The target was a transcriptional regulator of the AsnC family from Alphaproteobacteria, or possibly one domain of it, and the binder was a nanobody.

Target sequence: MQTFFVEIKCRLGRTYSVASALADREIASEIYSTAGHYDVLAKFHVDDDVDIGHFVAAQVQTIPDIQDTRTIITFKAF

Starting nanobody: AVQLQASGGGFVQPGGSLRLSCAASGFHFSFYAFGWFRQAPGKEREFVSYISSRRGSTYYEDSVKGRFTISRDNSKNTVYLQMNSLRAEDTATYYCAAALNKEDVINNPLYWGQGTQVTVSS

Structure prediction before any mutation:
């Protein structure tokens, strides 16, 4: 199992619609609104043989009103 | 909407074979791992087999290892369970299930199919 995070920058005024669309896809284990440069933080758990880059492109970046994403790869949970 | 449609159950004599199918739609099939579960009357639902998302790595519950084979056809969005050397104890309703990783397939599947009945009796 691979665990990673995606930070999402949304168009002005569209954060709720982006987060709602992501929640409706039922692909993220946790979704948060955030302060700072990014607007949404989402956590994902996928099988070891999934290409994370392809998953993010196909399953996250296809949501309307996303301006930018940053994928955070993790190694170990404490 | 996500749908998992299990089929291929039936009545079979001990020592016989069946192949179950689980047709999937409504999501990107290649990102999902799949499992088969079964539930006999009066018993808890139990894990049977698992197949990983892309490479098709497999795992089997000990009582079915060597007799059952899980496989997937990504071009048909379908998962199979080939059941050989069937025994009366294999009589159950069989369910397919999907999630994005192995731990969730086994412990907390995101999607469940309808059951298909397998009856092994002389």
């Amino acid at each position: 199992m691979q665990t990673f995070f995606v930070e999402i920058k949304c168009r002005l005024g569209r954060t709720y619609s982006v987060a709602s669309a992501l929640a409706d896809r039922e692909i993220a284990s946790e979704i948060y609104s955030t302060a700072g440069h990014y607007d949404v933080l989402a956590k994902f758990h996928v099988d070891d043989d999934v290409d994370i880059g392809h998953f993010v492109a196909a399953q996250v970046q296809t949501i309307p009103d996303i301006q930018d994403t940053r994928t955070i790869i993790t190694f170990k949970a404490f | 909407a996500v749908q998992l449609q299990a089929s291929g159950g039936g009545f079979v004599q001990p020592g016989g074979s069946l192949r179950l199918s689980c047709a999937a739609s409504g999501f990107h099939f290649s990102f999902y791992a799949f499992g088969w579960f079964r539930q006999a009357p009066g018993k808890e639902r139990e894990f049977v087999s698992y197949i990983s998302s892309r490479r098709g790595s497999t795992y089997y519950e000990d009582s079915v290892k060597g007799r059952f084979t899980i496989s997937r056809d990504n071009s048909k969005n379908t998962v199979y369970l080939q059941m050989n050397s069937l025994r009366a104890e294999d009589t159950a309703t069989y369910y397919c299930a999907a999630a994005l990783n192995k731990e969730d397939v086994i412990n907390n599947p995101l999607y469940w199919g309808q059951g298909t009945q397998v009856t092994v009796s002389s």

Numbering runs sequentially along each chain, with no antibody scheme. The site on the target included an acidic loop carrying Asp47, Asp49 and Val50, the preceding strand with His45 and Val46, and a helix bearing His54, Phe55, Ala58 and Gln59. Met1 and the stretch from Arg25 to Ser29 completed it.

Every structure and every effect on binding here was computed, and none was measured. Each variant was built on the best design so far, which we'll call the template, and compared with it.

## Variant 1: S52L, R54K

With S52L and R54K in CDR2, the nanobody ranked far worse. In the template, both Ser52 and Arg54 hydrogen-bonded to the target's Asp49. Lysine kept the positive charge, whereas leucine replaced a small hydroxyl-bearing side chain with a greasy one, making S52L the likelier culprit. The variant had no reliable pose to confirm that.

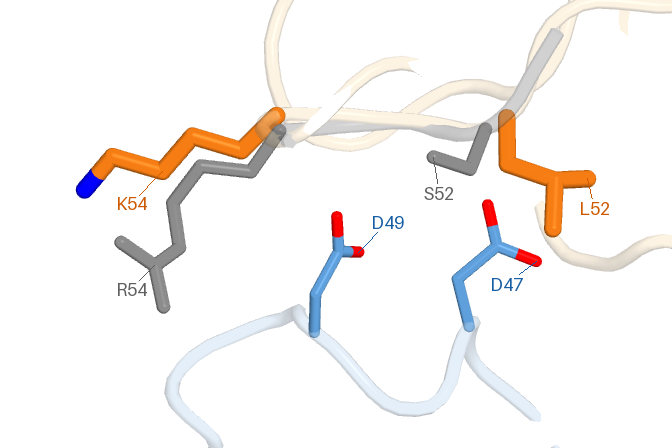
R54K and S52L beside target Asp47 and Asp49, with old side chains gray, new ones orange and target residues blue. The close-ups each come from a single predicted structure, whose polar contacts are dashed; the text follows the consensus of the predictions, so the two can differ.

## Variant 2: R54G

R54G alone left the ranking about the same, and the template stayed. Glycine kept a backbone hydrogen bond to the target's Asp49 but gave up arginine's other contacts there, and the binder's Ser53 lost a bond to Asp47. Apparently the long, positive side chain offered little net benefit, even beside an aspartate.

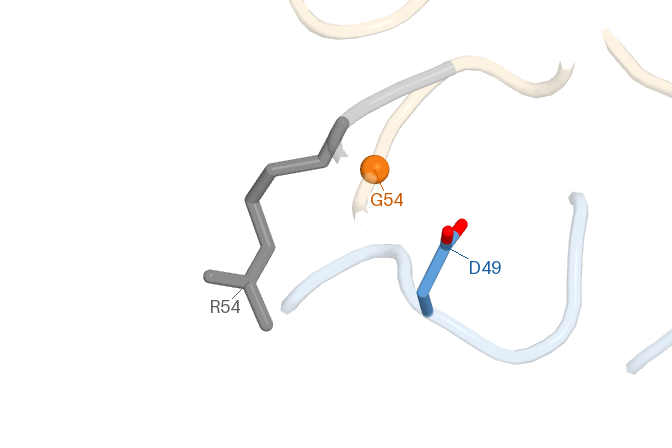
R54G beside target Asp49.

## Variant 3: Y50G, G56M, L100N

Next came Y50G and G56M in CDR2 with L100N in CDR3, a combination predicted to bind far worse. The binder's Tyr50 had hydrogen-bonded to target Asp47, Gly56 had grazed Asp49, and Leu100 had rested against Ile27 and Phe55. Lost hydrophobic packing or new bulk at position 56 could have been responsible, but the complex was too uncertain to tell.

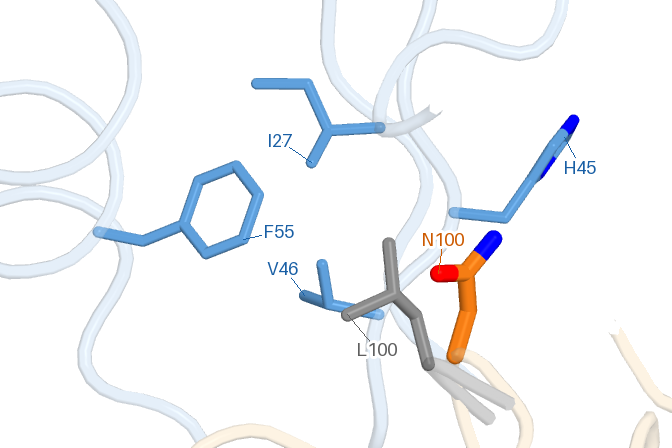
L100N laid onto the template's pose, with target Ile27, His45, Val46 and Phe55.

## Variant 4: S53H, G56H

The CDR2 swaps S53H and G56H also ranked far worse. The binder's Ser53 had bonded to target Asp47 through both backbone and side chain, while Gly56 lay at the edge of Asp49. No dependable pose emerged, perhaps because histidine rings needed more room than the acidic loop allowed.

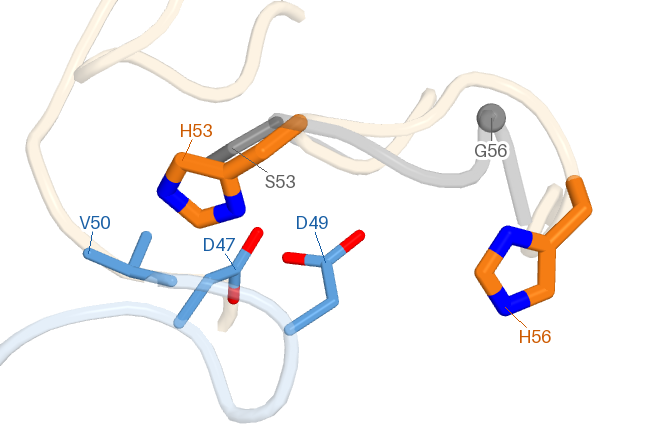
S53H and G56H laid onto the template's pose, near target Asp47, Asp49 and Val50.

## Variant 5: N101K, Y111M

In CDR3, N101K with Y111M made predicted binding far worse. The binder's Asn101 had nestled against target Met1, His45 and Val46 and hydrogen-bonded to the His45 backbone, whereas Tyr111 only brushed Arg25 and Glu26. The variant could not be placed with confidence, but losing asparagine's short amide seemed the more probable cause.

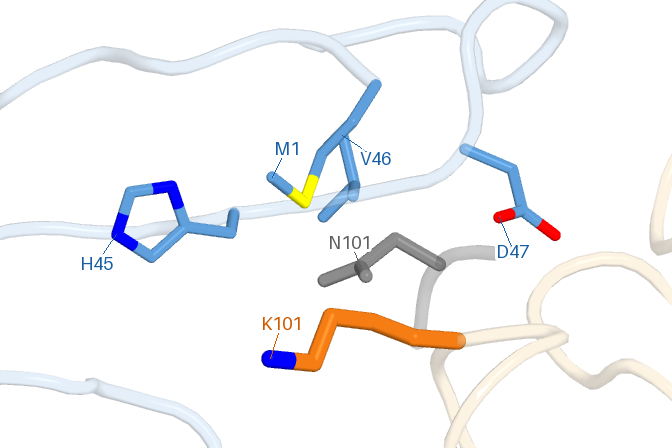
N101K with target Met1, His45, Val46 and Asp47.

## Variant 6: H28T, R54S, E103L

One swap in each CDR, H28T, R54S and E103L, ranked about level with the template and was not kept. The new Thr28 hydrogen-bonded to target Gln59, and Ser54 bonded to and packed against Asp49. Leu103 found no steady partner, and the binder's Ser53 lost a bond to Asp47. New hydrogen bonds thus brought no overall gain.

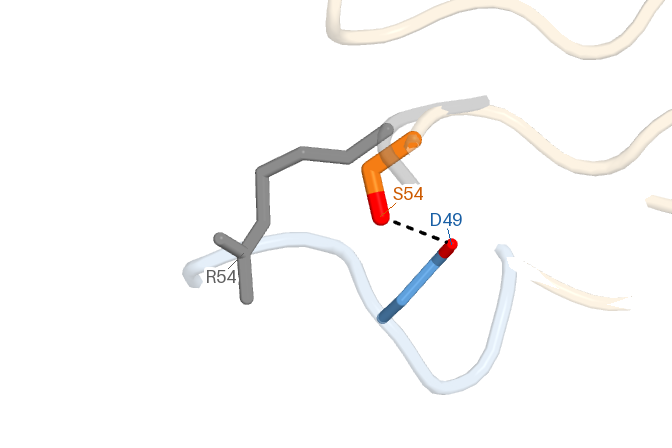
R54S beside target Asp49.

## Variant 7: S53V, R54Y, K102T

The variant carrying S53V, R54Y and K102T was predicted to bind worse. All of these binder positions had used their backbones to bond to target Asp47 or Asp49. Branched or aromatic side chains may have disturbed that close approach, although without a trustworthy pose the blame could not be assigned.

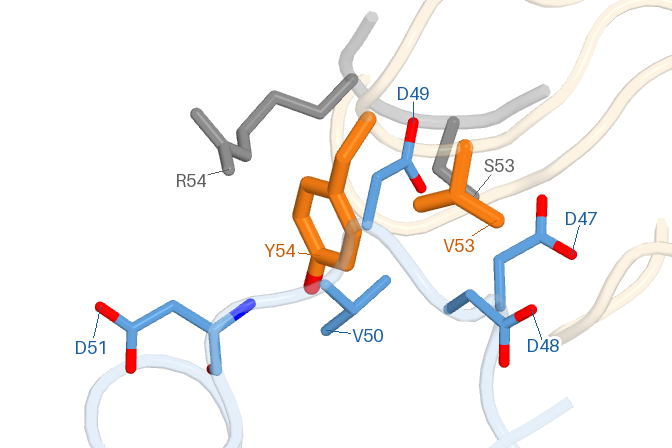
R54Y and S53V laid onto the template's pose, along target Asp47 to Asp51.

## Variant 8: S53H, K102H, E103V

Combining S53H, K102H and E103V gave a worse ranking. The binder's Ser53 and Lys102 had converged on target Asp47 from different loops, while Glu103 hardly reached Met1. The new contacts were unresolved, but another setback with histidine at 53 suggested limited space there.

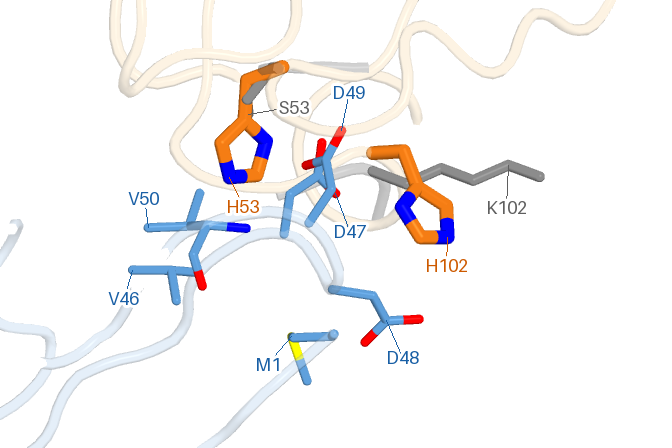
S53H and K102H laid onto the template's pose, with target Met1 and Val46 to Val50.

## Variant 9: R54Y

On its own, R54Y ranked worse. The binder's Arg54 had lain against target Asp49, and with tyrosine the pose became uncertain. Since glycine had been tolerated here, the trouble probably came from adding a rigid ring rather than from removing arginine. This swap may also have contributed to the outcome of variant 7.

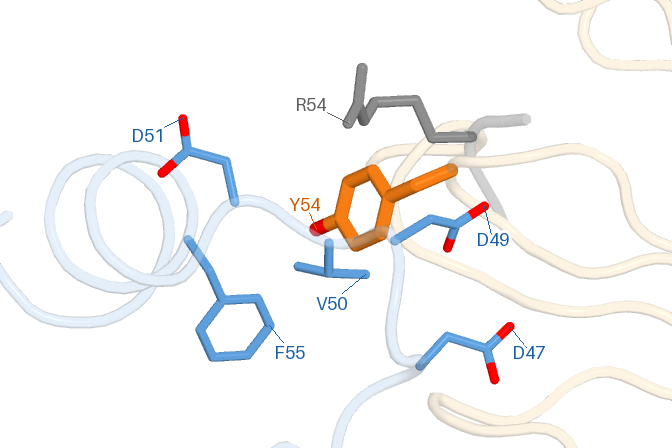
R54Y laid onto the template's pose, near target Asp47, Asp49, Val50, Asp51 and Phe55.

## Variant 10: Y32F, S53R

Predicted binding was far worse with Y32F in CDR1 and S53R in CDR2. The binder's Tyr32 had only skimmed target Ile27, while Ser53 was bonded to Asp47. Arginine might look like a natural partner for an acidic loop, yet no convincing complex formed. Its size may have outweighed its charge, though the lost tyrosine hydroxyl could also have mattered.

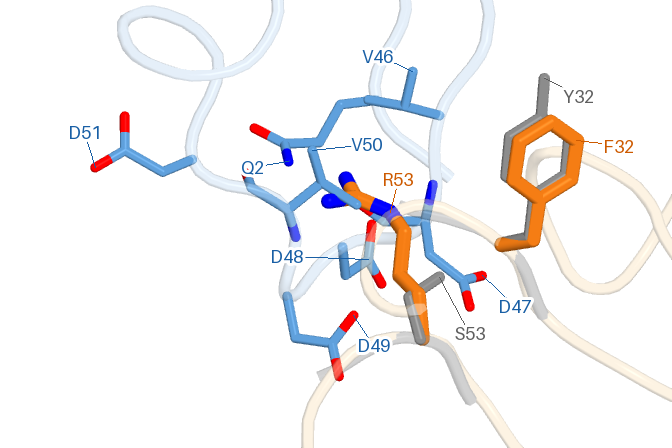
S53R and Y32F laid onto the template's pose, with target Gln2 and Val46 to Asp51.

## Variant 11: S53A, R54Q

The neighbouring swaps S53A and R54Q ranked far better, and this variant became the template. The binder's Ala53 lost serine's side-chain bond to target Asp47 but kept the backbone one. Gln54 retained a backbone bond to Asp49 and packed against both Asp49 and Val50.

A methyl group may have suited the tight space at 53, with a flexible, neutral glutamine fitting alongside. Neither swap was tried alone, so the credit belonged to the pair.

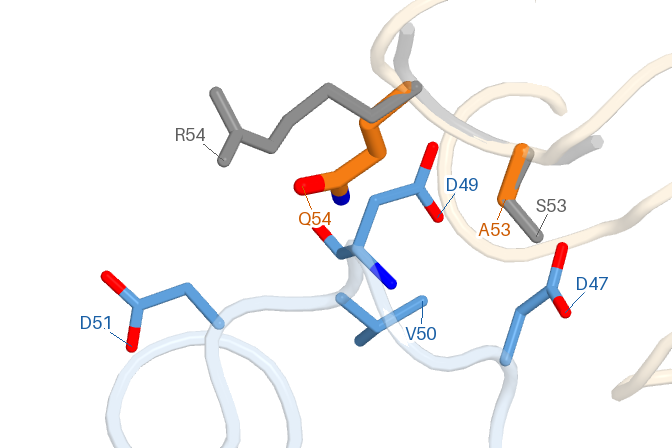
R54Q and S53A with target Asp47, Asp49, Val50 and Asp51.

## Variant 12: F31V, S52D, K102F

Against the new template, F31V, S52D and K102F together ranked far worse. The binder's Phe31 had covered target Val50 and the helix around Phe55, Ser52 had bonded to Asp49, and the Lys102 backbone to Asp47. No pose was reliable, but valine offered less packing surface, and an aspartate at 52 would be expected to repel the acidic loop.

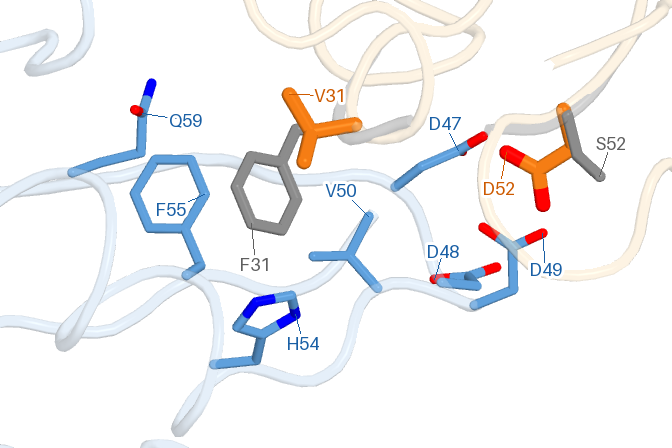
F31V and S52D laid onto the template's pose, with target Asp47 to Val50, His54, Phe55 and Gln59.

## Variant 13: Y50I, L100M, N101F

With Y50I, L100M and N101F, the nanobody was predicted to bind far worse. Isoleucine could not reproduce the hydrogen bond from the binder's Tyr50 to target Asp47, nor phenylalanine that from Asn101 to the His45 backbone. Methionine was a milder change beside target Ile27. The placement was unsettled, but as in variant 5, suspicion fell partly on losing Asn101.

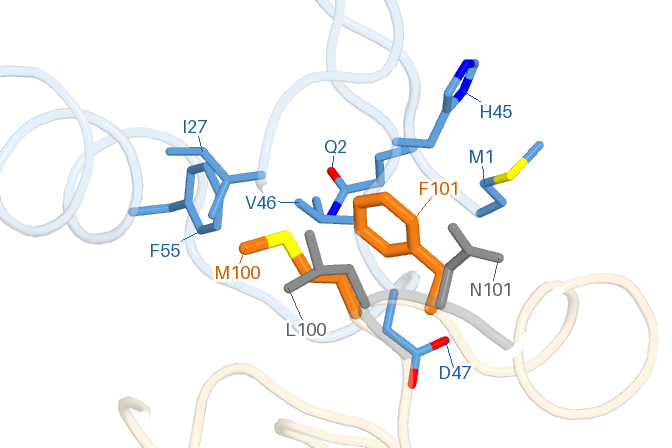
N101F and L100M laid onto the template's pose, near target Met1, Ile27, His45, Val46 and Phe55.

## Variant 14: F31A

The single CDR1 swap F31A ranked far worse. The binder's phenylalanine ring had lain across target Val50, His54, Phe55, Ala58 and Gln59, and with only a methyl group left, no well-defined pose remained. This isolated position 31 and suggested that its ring was a hydrophobic anchor for the interface.

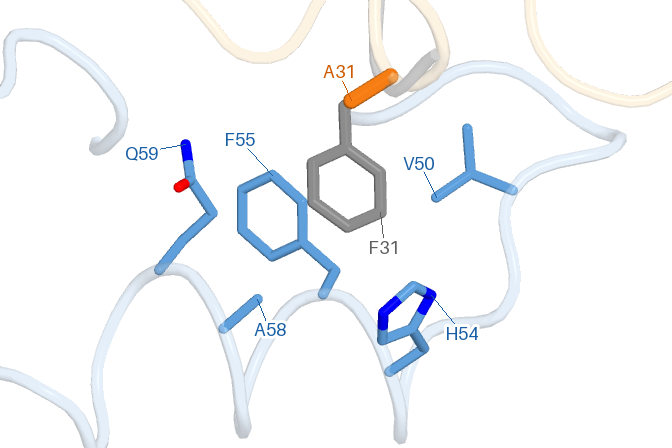
F31A laid onto the template's pose, facing target Val50, His54, Phe55, Ala58 and Gln59.

## Variant 15: R55G

Back in CDR2, R55G was predicted to bind better and was carried forward. Gly55 gave up arginine's packing against target Asp49 but kept its backbone bond, and the backbones of the binder's Ala53 and Gly56 now bonded to Asp49 too. Meanwhile Gln54 lost contact with target Val50, and Tyr111 lost a bond to target Glu26. Glycine's flexibility plausibly let the loop curl around the aspartate, whose carboxylate is well suited to backbone NH groups.

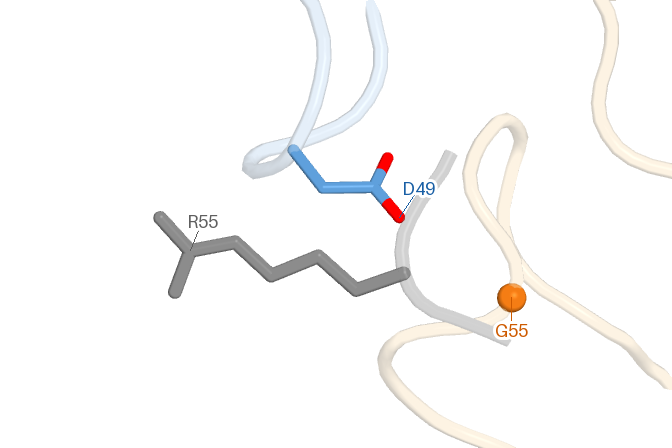
R55G beside target Asp49.

## Variant 16: L110R

L110R in CDR3 left predicted binding essentially unchanged, so the template kept its leucine. That residue had leaned on target Glu26, and arginine formed a salt bridge with it instead. The attraction may only have repaid the cost of taking both charges partly out of water.

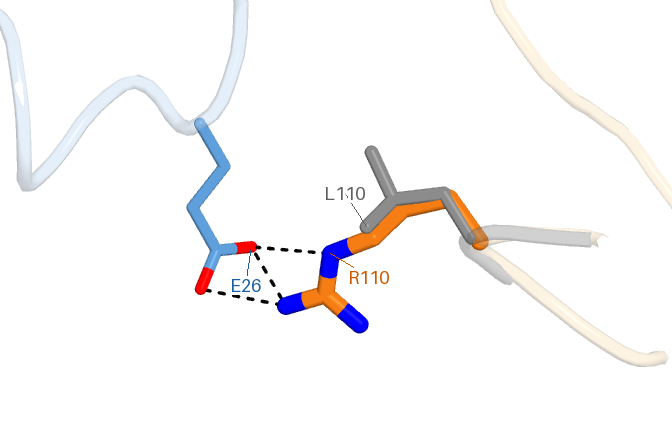
L110R beside target Glu26.

## Variant 17: Y50H, L100K, Y111W

Together, Y50H, L100K and Y111W ranked better and gave the next template. The binder's His50 made no steady contact, dropping tyrosine's bond to target Asp47. Lys100 still lay against Ile27, but traded leucine's contacts with Phe55 and Asp47 for packing on Glu26 and a hydrogen bond to the Ala28 backbone. Trp111 settled against Glu26, which tyrosine had scarcely reached.

Elsewhere in the binder, Tyr32 gained a bond to target Gln59, and Ser52 and Ala53 packed against Asp47, though Ala53 lost its bond to Asp49. Lysine's greasy stem and polar tip may have suited this mixed surface, but no swap was isolated.

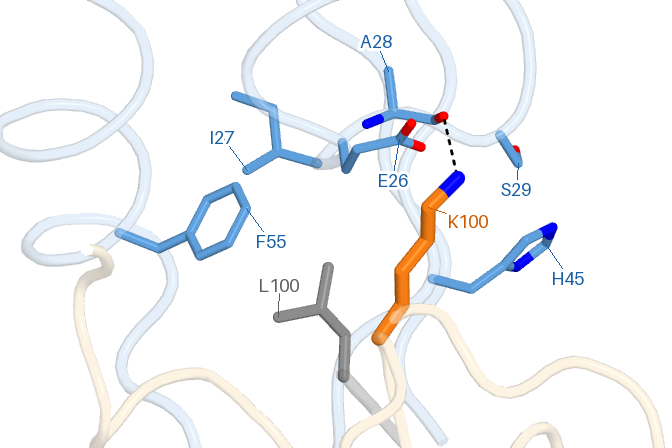
L100K with target Glu26 to Ser29, His45 and Phe55.

## Variant 18: S52R, A53H, G55H

The CDR2 swaps S52R, A53H and G55H produced a far worse ranking. The binder's small Ser52, Ala53 and Gly55 had fitted closely around target Asp47 and Asp49. Enlarging them all left no credible pose, most likely because the backbone could no longer approach the aspartates.

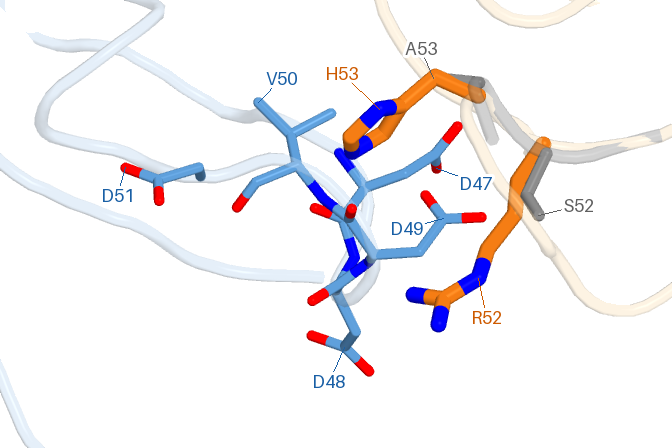
S52R and A53H laid onto the template's pose, along target Asp47 to Asp51.

## What the predictions favored

The best design was variant 17, which carried Y50H, S53A, R54Q, R55G, L100K and Y111W. It ranked far better than the start, and its interface was predicted with confidence.

Final nanobody: AVQLQASGGGFVQPGGSLRLSCAASGFHFSFYAFGWFRQAPGKEREFVSHISAQGGSTYYEDSVKGRFTISRDNSKNTVYLQMNSLRAEDTATYYCAAAKNKEDVINNPLWWGQGTQVTVSS

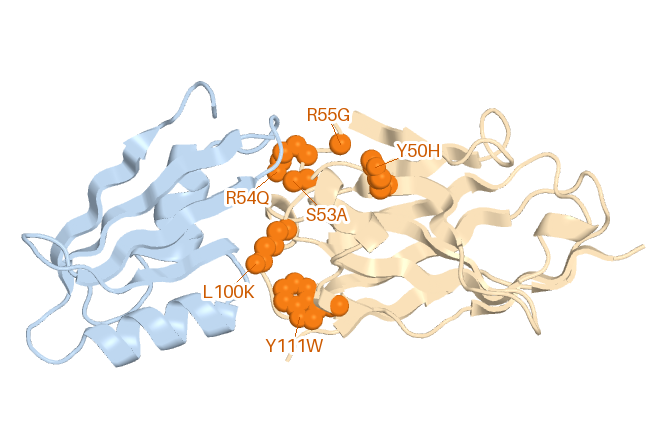
The whole final complex, with the target pale blue, the binder pale orange and side chains that differ from the start as orange spheres.

So what did this target want from a binder? In CDR1, the predictions favored a large hydrophobic ring, Phe31, against the target's helix. In CDR2 they favored a compact loop offering its backbone to target Asp47 and Asp49, with serine at 52, alanine at 53 and glycine at 55 and 56. Position 54 was more forgiving, accepting glycine, serine or glutamine.

In CDR3, the preferred arrangement had Asn101 bonded to the target's strand, the Lys102 backbone on Asp47, and Lys100, Leu110 and Trp111 gathered around Glu26, although most of that evidence came from combined swaps.

The clearest things to avoid were shrinking the binder's Phe31 and placing tyrosine at 54. Variants that replaced Asn101 or added bulk at 52, 53 or 56 also consistently ranked worse. Around this acidic site, the predictions rewarded a close backbone fit more than extra positive charge.